Q: The target is tRNA 2-thiouridine synthesizing protein A from Hyphomicrobiales, possibly just one domain of it: MSQDDCRSPVPDRVLDCRGLACPLPVLRARKALAGLAAGKTLLVEATDPMAAIDLPHLARQDGHVLLHQERDGPAERPVLRFLIRRGSGAGPA

The starting binder is a nanobody, numbered sequentially along its chain: QVQLQESGGGLVQAGGSLRLSCAASGSISSLYNMTWYRQAPGKQREWVATMDYYGNPHYASSVEGRFTLSRDNAKNTVYLQMNSLKPEDTAVYYCNLLQGLRGYWGQGTQVTVSS

Modelled complex:
Amino acid sequence: MSQDDCRSPVPDRVLDCRGLACPLPVLRARKALAGLAAGKTLLVEATDPMAAIDLPHLARQDGHVLLHQERDGPAERPVLRFLIRRGSGAGPA
Amino acid sequence: QVQLQESGGGLVQAGGSLRLSCAASGSISSLYNMTWYRQAPGKQREWVATMDYYGNPHYASSVEGRFTLSRDNAKNTVYLQMNSLKPEDTAVYYCNLLQGLRGYWGQGTQVTVSS
Repeated sequence: MSQDDCRSPVPDRVLDCRGLACPLPVLRARKALAGLAAGKTLLVEATDPMAAIDLPHLARQDGHVLLHQERDGPAERPVLRFLIRRGSGAGPA
Repeated sequence: QVQLQESGGGLVQAGGSLRLSCAASGSISSLYNMTWYRQAPGKQREWVATMDYYGNPHYASSVEGRFTLSRDNAKNTVYLQMNSLKPEDTAVYYCNLLQGLRGYWGQGTQVTVSS
């Protein structure tokens, strides 16, 4: 029996940036993505509203792939989550 | 529940083409997070191609220019058109769908490229 039927992939790396203010989430995400092999995924968690602008922009600018974005938790203190796949290392897409 | 079924694999000569399909069924919210991986014997599973959050395709450098993603939303199916195939492309090809942070895998389809 294959485990594929029950498998939920965990991201390859989680980066917790909750409580950090701009520009720290994007700087840490850039470093973490640079350290991953192409195709590996990073989940970034942040609470600064600027992350909703900065992290999608980072993915585009650095040639990575934004796979998923969500908002969770209480409306007054939402957690923003971004799942980003490390690109192949080519220039901007 | 999401179930994925790959098809379209087979044996082909170098320079030939194949089109793989990944049909999704169950509680599907979108096809934008479909990704193809491949795994050759004795090697780690390798990313091949994926759609981004905006629906644009992205490819690993080893396949760029030769492989093309497309989708048919009416059929909940994503395709991988593979042209100019090389023996190095021989692998089991898997599709993966992410819904939120949960991923679903197909069973894989064998692609064999002979020289």

A: All structures and binding outcomes here are computer predictions, not measurements.

Q: The first step makes two binder swaps, N33T in CDR1 and Y54R in CDR2. N33 hydrogen-bonds to the backbone of target L67, and Y54 to target R60. Is predicted binding better or worse than with the starting design as the reference?

A: Worse, and the model cannot place the variant with confidence. Threonine may not reach the backbone as asparagine does, and arginine would bring a like charge toward target R60. Either could be responsible.

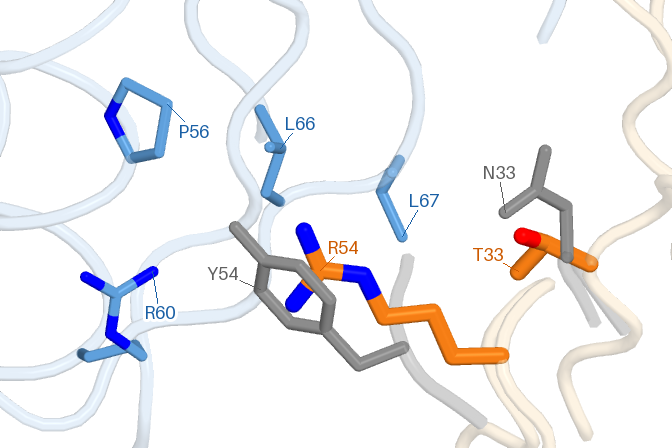
N33T and Y54R near target P56, R60, L66 and L67, with old side chains gray, new ones orange and target residues blue. Each close-up shows one of several predicted models, with close polar atoms joined by dashes; the text follows the consensus of the predictions, so the two can differ.

Q: T35 in the binder's CDR1 hydrogen-bonds to target R85. Does predicted binding go down after T35E?

A: Yes, it goes down, and no reliable pose emerges. Glutamate could in principle pair with arginine, but it may be too long for a spot where binder Y37 and T50 already meet R85.

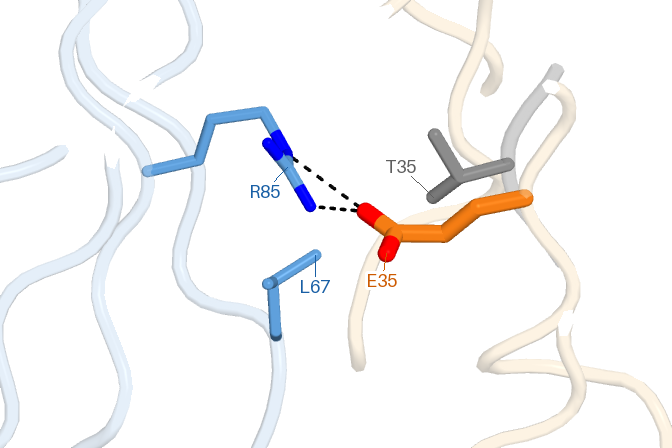
T35E beside target L67 and R85.

Q: Is there any benefit from N33F with the CDR3 swaps L98Y and G103T? N33 bonds to the target's L67 backbone, L98 rests against target L67 and L83, and G103 grazes target R7, S8 and P9.

A: None. The set is a large predicted liability, with an uncertain pose. Phenylalanine cannot make the side-chain hydrogen bond, and two new rings may crowd target L67, though no single swap can be blamed.

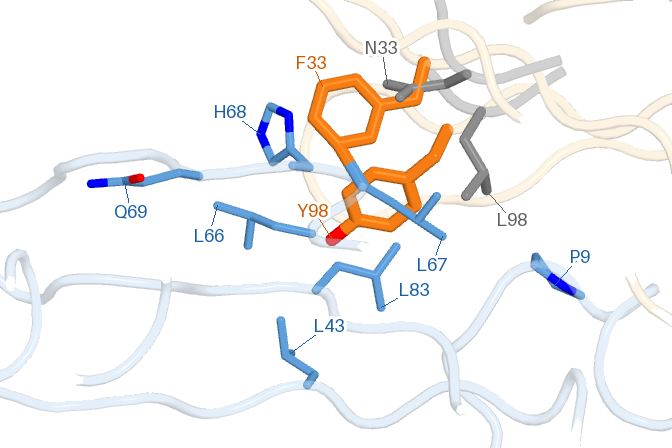
L98Y and N33F near target L43, L66, L67, H68 and L83.

Q: Next are T35V, Y53D and G100R. Binder T35 bonds to target R85, and G100 brushes target H68. Y53 in CDR2 lies along target L66 through Q69, with a backbone-to-backbone bond to L66. Does the variant hold on as well?

A: No, it is predicted to hold on far less well and finds no convincing pose. Losing a hydroxyl, trading a ring for a charge and adding bulk at a glycine are all plausible costs.

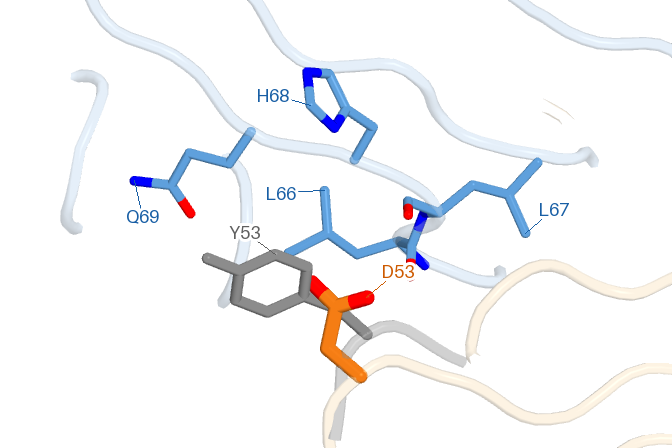
Y53D laid onto the earlier design's pose, beside target L66, L67, H68 and Q69.

Q: The binder's CDR3 glycines make only light contact, G100 with target H68 and G103 with target R7 through P9. Is binding preserved, improved or reduced following G100L and G103L?

A: Sharply reduced in the prediction, with no dependable pose. The leucines may lack room, or the loop may need the flexibility of at least one glycine.

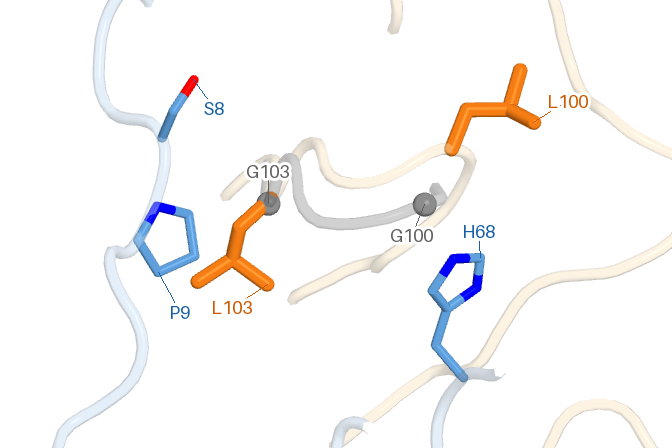
G100L and G103L laid onto the earlier design's pose, near target S8, P9 and H68.

Q: H58 in the binder's CDR2 sits against target V65. Does the H58F variant bind better or worse?

A: Far better, as predicted, and it becomes the reference. F58 still sits against V65, and a nonpolar ring probably suits that valine better than polar histidine does. Elsewhere, binder W47 picks up target A38, while T50 loses target V65 and Y53 loses its backbone bond and packing with target L66.

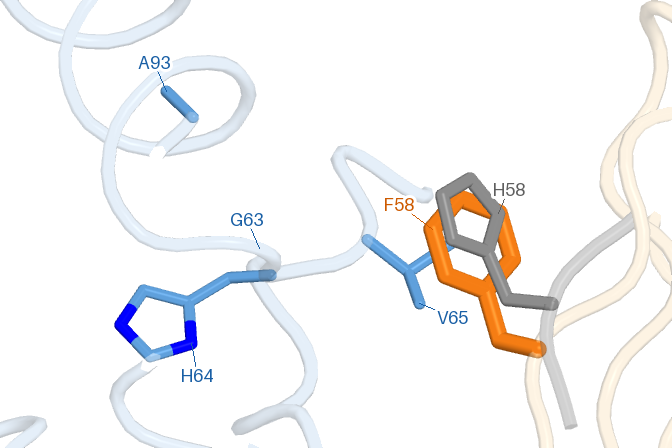
H58F beside target G63, H64 and V65.

Q: Now come Y59L, G103Q and Y104K. Binder Y59 in CDR2 bonds through its backbone to target S88, G103 now grazes target V10, and Y104 in CDR3 has no consistent partner. Does binding go down?

A: No, predicted binding goes up, and all three swaps carry forward. L59 keeps the backbone bond, Q103 hydrogen-bonds to the backbone of target S8, and K104 brushes target Q3. The added bond could explain the gain, but its contribution is not isolated.

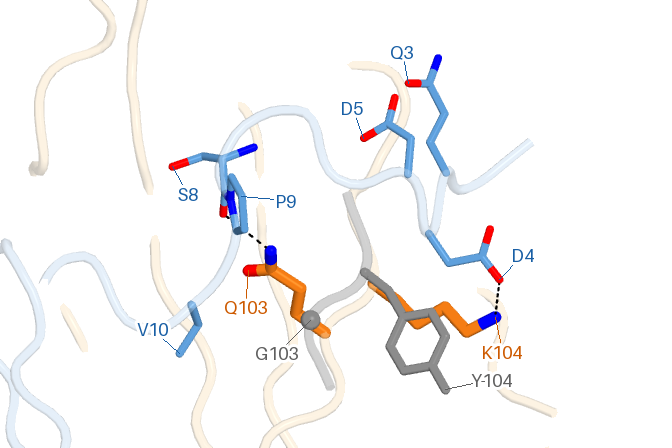
G103Q and Y104K beside target Q3, D4, D5, S8, P9 and V10.

Q: Is there any benefit from F58Y, Q103E and K104Y? Binder F58 meets target V65, Q103 bonds to the target's S8 backbone, and K104 skims target Q3.

A: No predicted benefit and no harm, so the reference stays. Y58 keeps a ring on V65. E103 makes a backbone-to-backbone bond with target R7 and leans on P9, while binder Y104 and R102 meet target C6. This end of the target seems to accept several arrangements, although gains and losses could be cancelling.

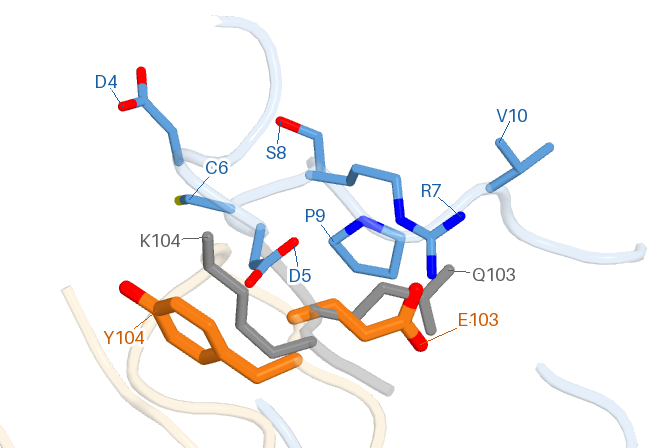
Q103E and K104Y along target D4 through V10.

Q: Binder L59 has its backbone bond to target S88, and L101 in CDR3 nestles against target H68 and L83. Does the variant with L59Q and L101V hold on as well?

A: No, its predicted hold is far weaker and its placement uncertain. Glutamine could keep a backbone bond, so suspicion falls on the shorter valine failing to reach its patch. That is an inference, since both change together.

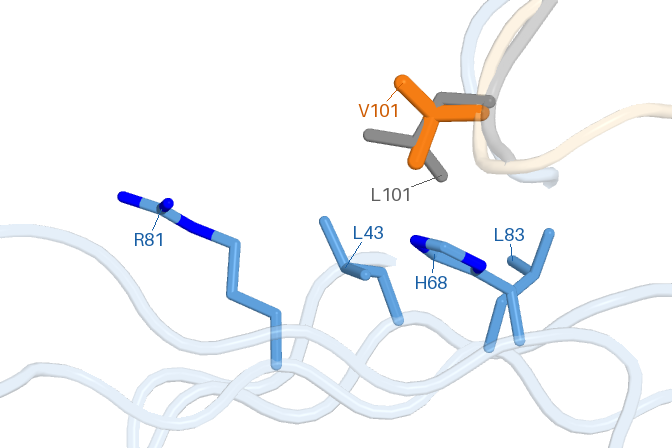
L101V near target L43, H68, R81 and L83.

Q: Is binding preserved, improved or reduced following F58D and G100P? Binder F58 covers target V65, and G100 lightly touches target H68 and L83.

A: Greatly reduced, according to the model. The binder takes a different pose, with D58 forming a salt bridge to target R13 and P100 against target S8 and V10. A charge is a poor partner for valine, and proline may reshape CDR3. The salt bridge evidently does not compensate.

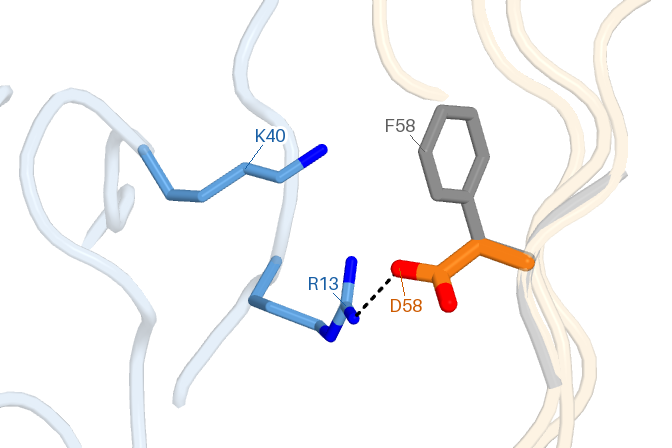
F58D near target R13 and K40, with the old binder laid onto the new pose.

Q: Binder K104 just reaches target Q3. Does K104H bind better or worse?

A: Neither. Predicted binding is about the same, and lysine stays. H104 has no lasting contact with the target, which suggests that the touch on Q3 is worth little.

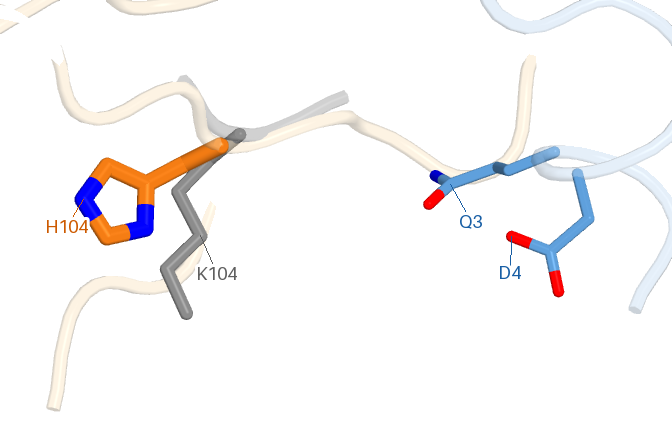
K104H near target Q3 and D4.

Q: Binder Y53 now only grazes target L66 and L67, while L101 lies against target H68 and L83. Does binding go down after Y53I and L101F?

A: No, it goes up in the prediction, and this pair joins the reference. I53 has no regular contact, while F101 keeps H68 and L83 and adds target L43. A larger hydrophobic side chain probably fills this patch better, which fits the loss in the valine variant, though neither swap is tested alone.

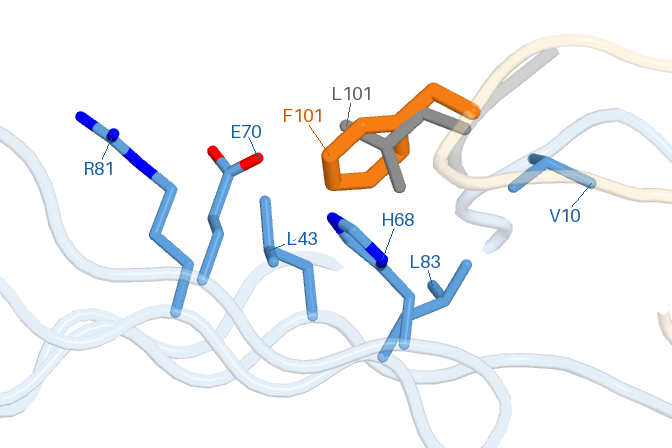
L101F among target V10, L43, H68, E70, R81 and L83.

Q: In this reference, binder F58 rests on target H64 and V65. Is there any benefit from F58L?

A: None, it is a predicted liability. L58 touches V65 and target G87 but loses H64. Binder D52 gains target V65 and W105 gains target R7, without making up the difference. Being hydrophobic seems insufficient here, and the broad, flat ring probably matters.

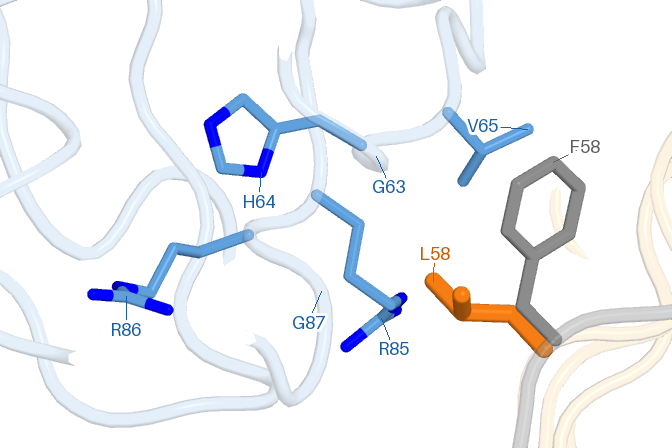
F58L beside target G63, H64, V65 and G87.

Q: What about F58L together with T35V and K104R? Binder F58 meets target H64 and V65, T35 now only brushes target R85, and K104 has no stable contact. Does this hold on as well as the reference?

A: No, it is modelled as holding on far less well. L58 again trades H64 for G87, V35 still brushes R85, and R104 meets target C6. Binder T50 also packs against R85, and D52 against V65. The drop exceeds that of F58L alone, so the other swaps appear to add a cost, which the contacts do not explain.

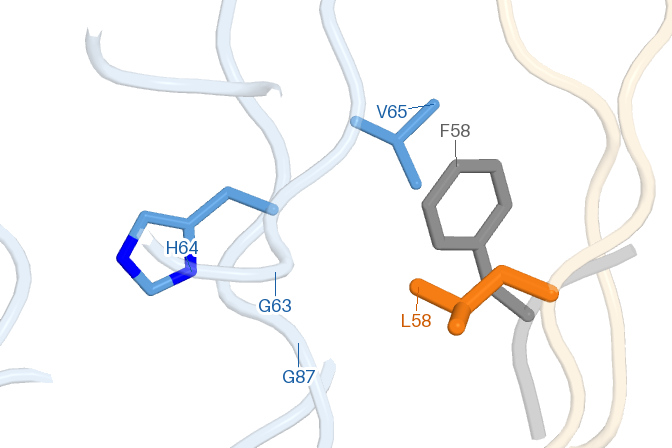
F58L near target G63, H64, V65 and G87.

Q: Is binding preserved, improved or reduced following N33D, T35D and F58L? Binder N33 lies against target L67 and bonds to its backbone, T35 grazes target R85, and F58 covers target H64 and V65.

A: Predicted binding is much reduced, with no trustworthy pose. Beyond the cost expected from F58L, aspartate cannot donate a hydrogen bond as asparagine can, and two nearby negative charges may be hard to bury.

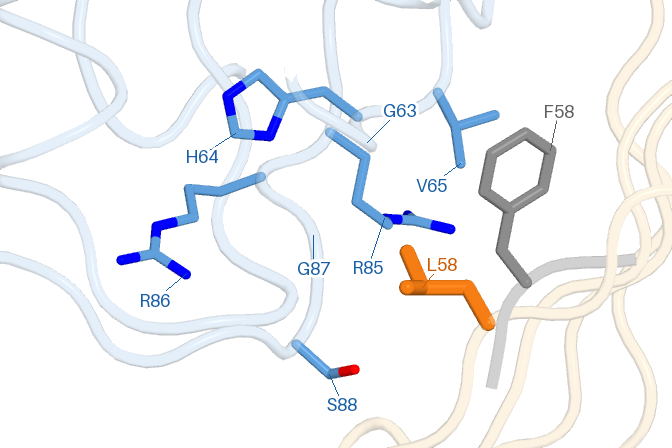
F58L with target G63 through V65 and R85 through S88.

Q: Binder N33 holds target L67, and T50 in CDR2 hydrogen-bonds to target R85. Does the variant with N33M and T50I bind better or worse?

A: Far worse in the model, which cannot settle on a pose. Both swaps replace a hydrogen-bonding side chain with a greasy one, probably leaving polar groups on the target without partners.

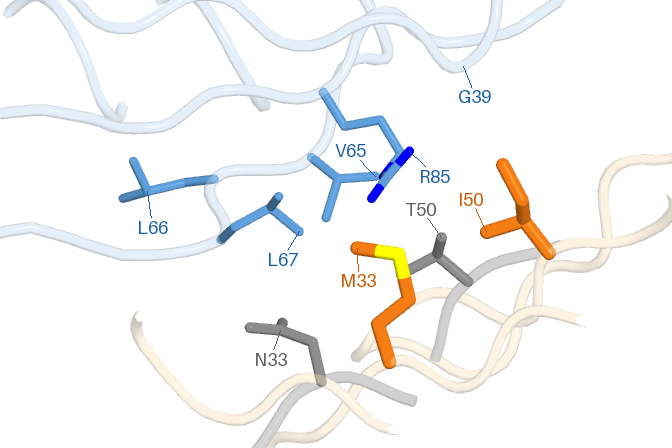
N33M and T50I near target V65, L66, L67 and R85.

Q: Does binding go down after T50Q and L98I? Binder T50 bonds to target R85, and L98 leans on target L67.

A: Yes, predicted binding falls steeply, and the pose is unresolved. Glutamine stays polar and isoleucine stays hydrophobic, so length and branching may matter as much as chemistry at one or both sites.

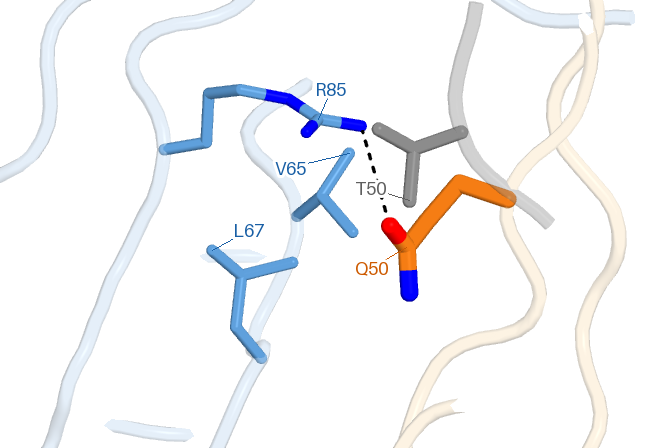
T50Q beside target V65, L67 and R85.

Q: Is there any benefit from N33S and T50V? Binder N33 has its bond and packing with target L67, and T50 its bond to target R85.

A: None. The predicted loss is large, and the pose shifts. S33 keeps both L67 contacts, while V50 lies against target V65 with no bond to R85. Binder I53 and Y54 gain contact with target L66, including a backbone bond from I53, and W47 loses target A38. Valine is shaped much like threonine, so the missing hydroxyl is the likelier cause.

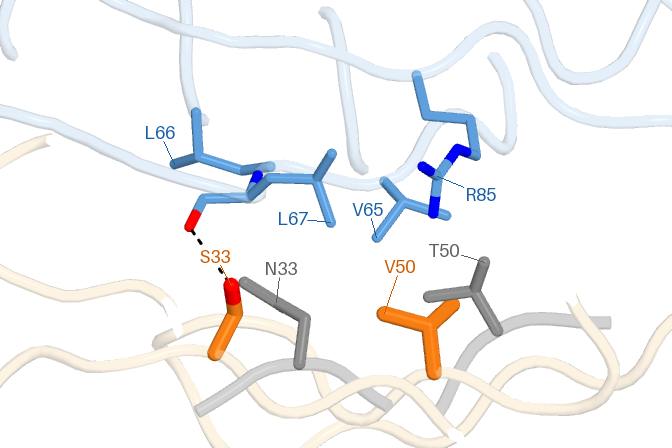
T50V and N33S near target V65, L66, L67 and R85.

Q: Binder F58 sits on target H64 and V65, and Q103 now only skims target S8 and V10. Does the variant with F58M and Q103S hold on as well?

A: No, the computed hold is far weaker. M58 keeps H64 and V65 and adds target G87, S103 brushes target D5 and S8, and binder W105 meets target P9. The contacts alone do not account for the drop, though flexible methionine may be a poor substitute for a rigid ring.

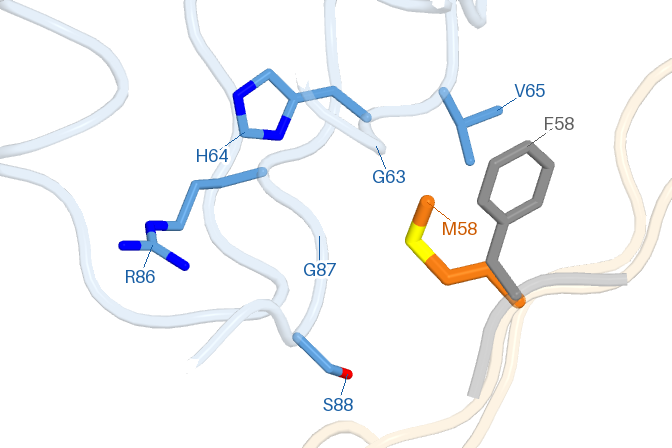
F58M beside target G63, H64, V65 and G87.

Q: Which design comes out best overall?

A: The reference reached with Y53I and L101F, which also carries H58F, Y59L, G103Q and Y104K. It is predicted to bind far better than the start, with a confidently modelled interface.

Its sequence is: QVQLQESGGGLVQAGGSLRLSCAASGSISSLYNMTWYRQAPGKQREWVATMDIYGNPFLASSVEGRFTLSRDNAKNTVYLQMNSLKPEDTAVYYCNLLQGFRQKWGQGTQVTVSS

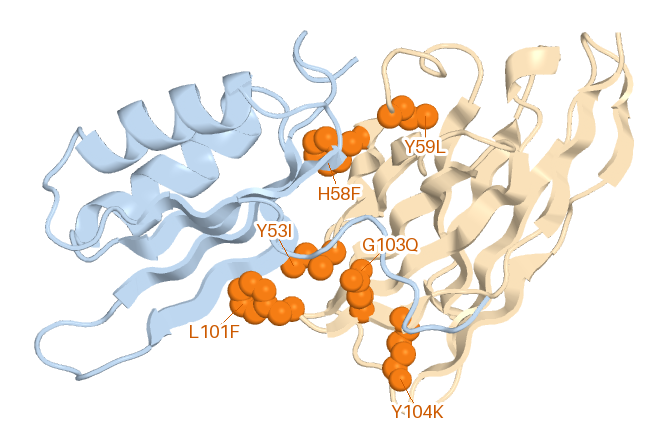
The whole final complex, with the target pale blue, the binder pale orange and side chains that differ from the start as orange spheres.

Q: What does this target want from a binder?

A: The predictions favor hydrophobic cover for its strands, with a few well-placed hydrogen bonds. The clearest preference is phenylalanine at binder position 58, against target H64 and V65. Tyrosine appears tolerated there, while histidine and leucine do less well. A large hydrophobic side chain also seems favored at binder 101, over target L43, H68 and L83, with binder L98 on target L67.

On the polar side, the predictions favor keeping binder Y37 and T50 bonded to target R85, and N33 bonded to the target's L67 backbone. The binder's framework contributes too: W47 lies against target A38, G39, R85 and G87, while R45, Y94 and W105 meet target D5, M1 and Q3 respectively. Binder 104 looks comparatively permissive.

The predictions argue against glutamate at binder 35. With less certainty, because these swaps come in groups, they also argue against losing the hydroxyl at 50, shrinking 101, putting a charge at 58, or replacing N33, L98 or G100.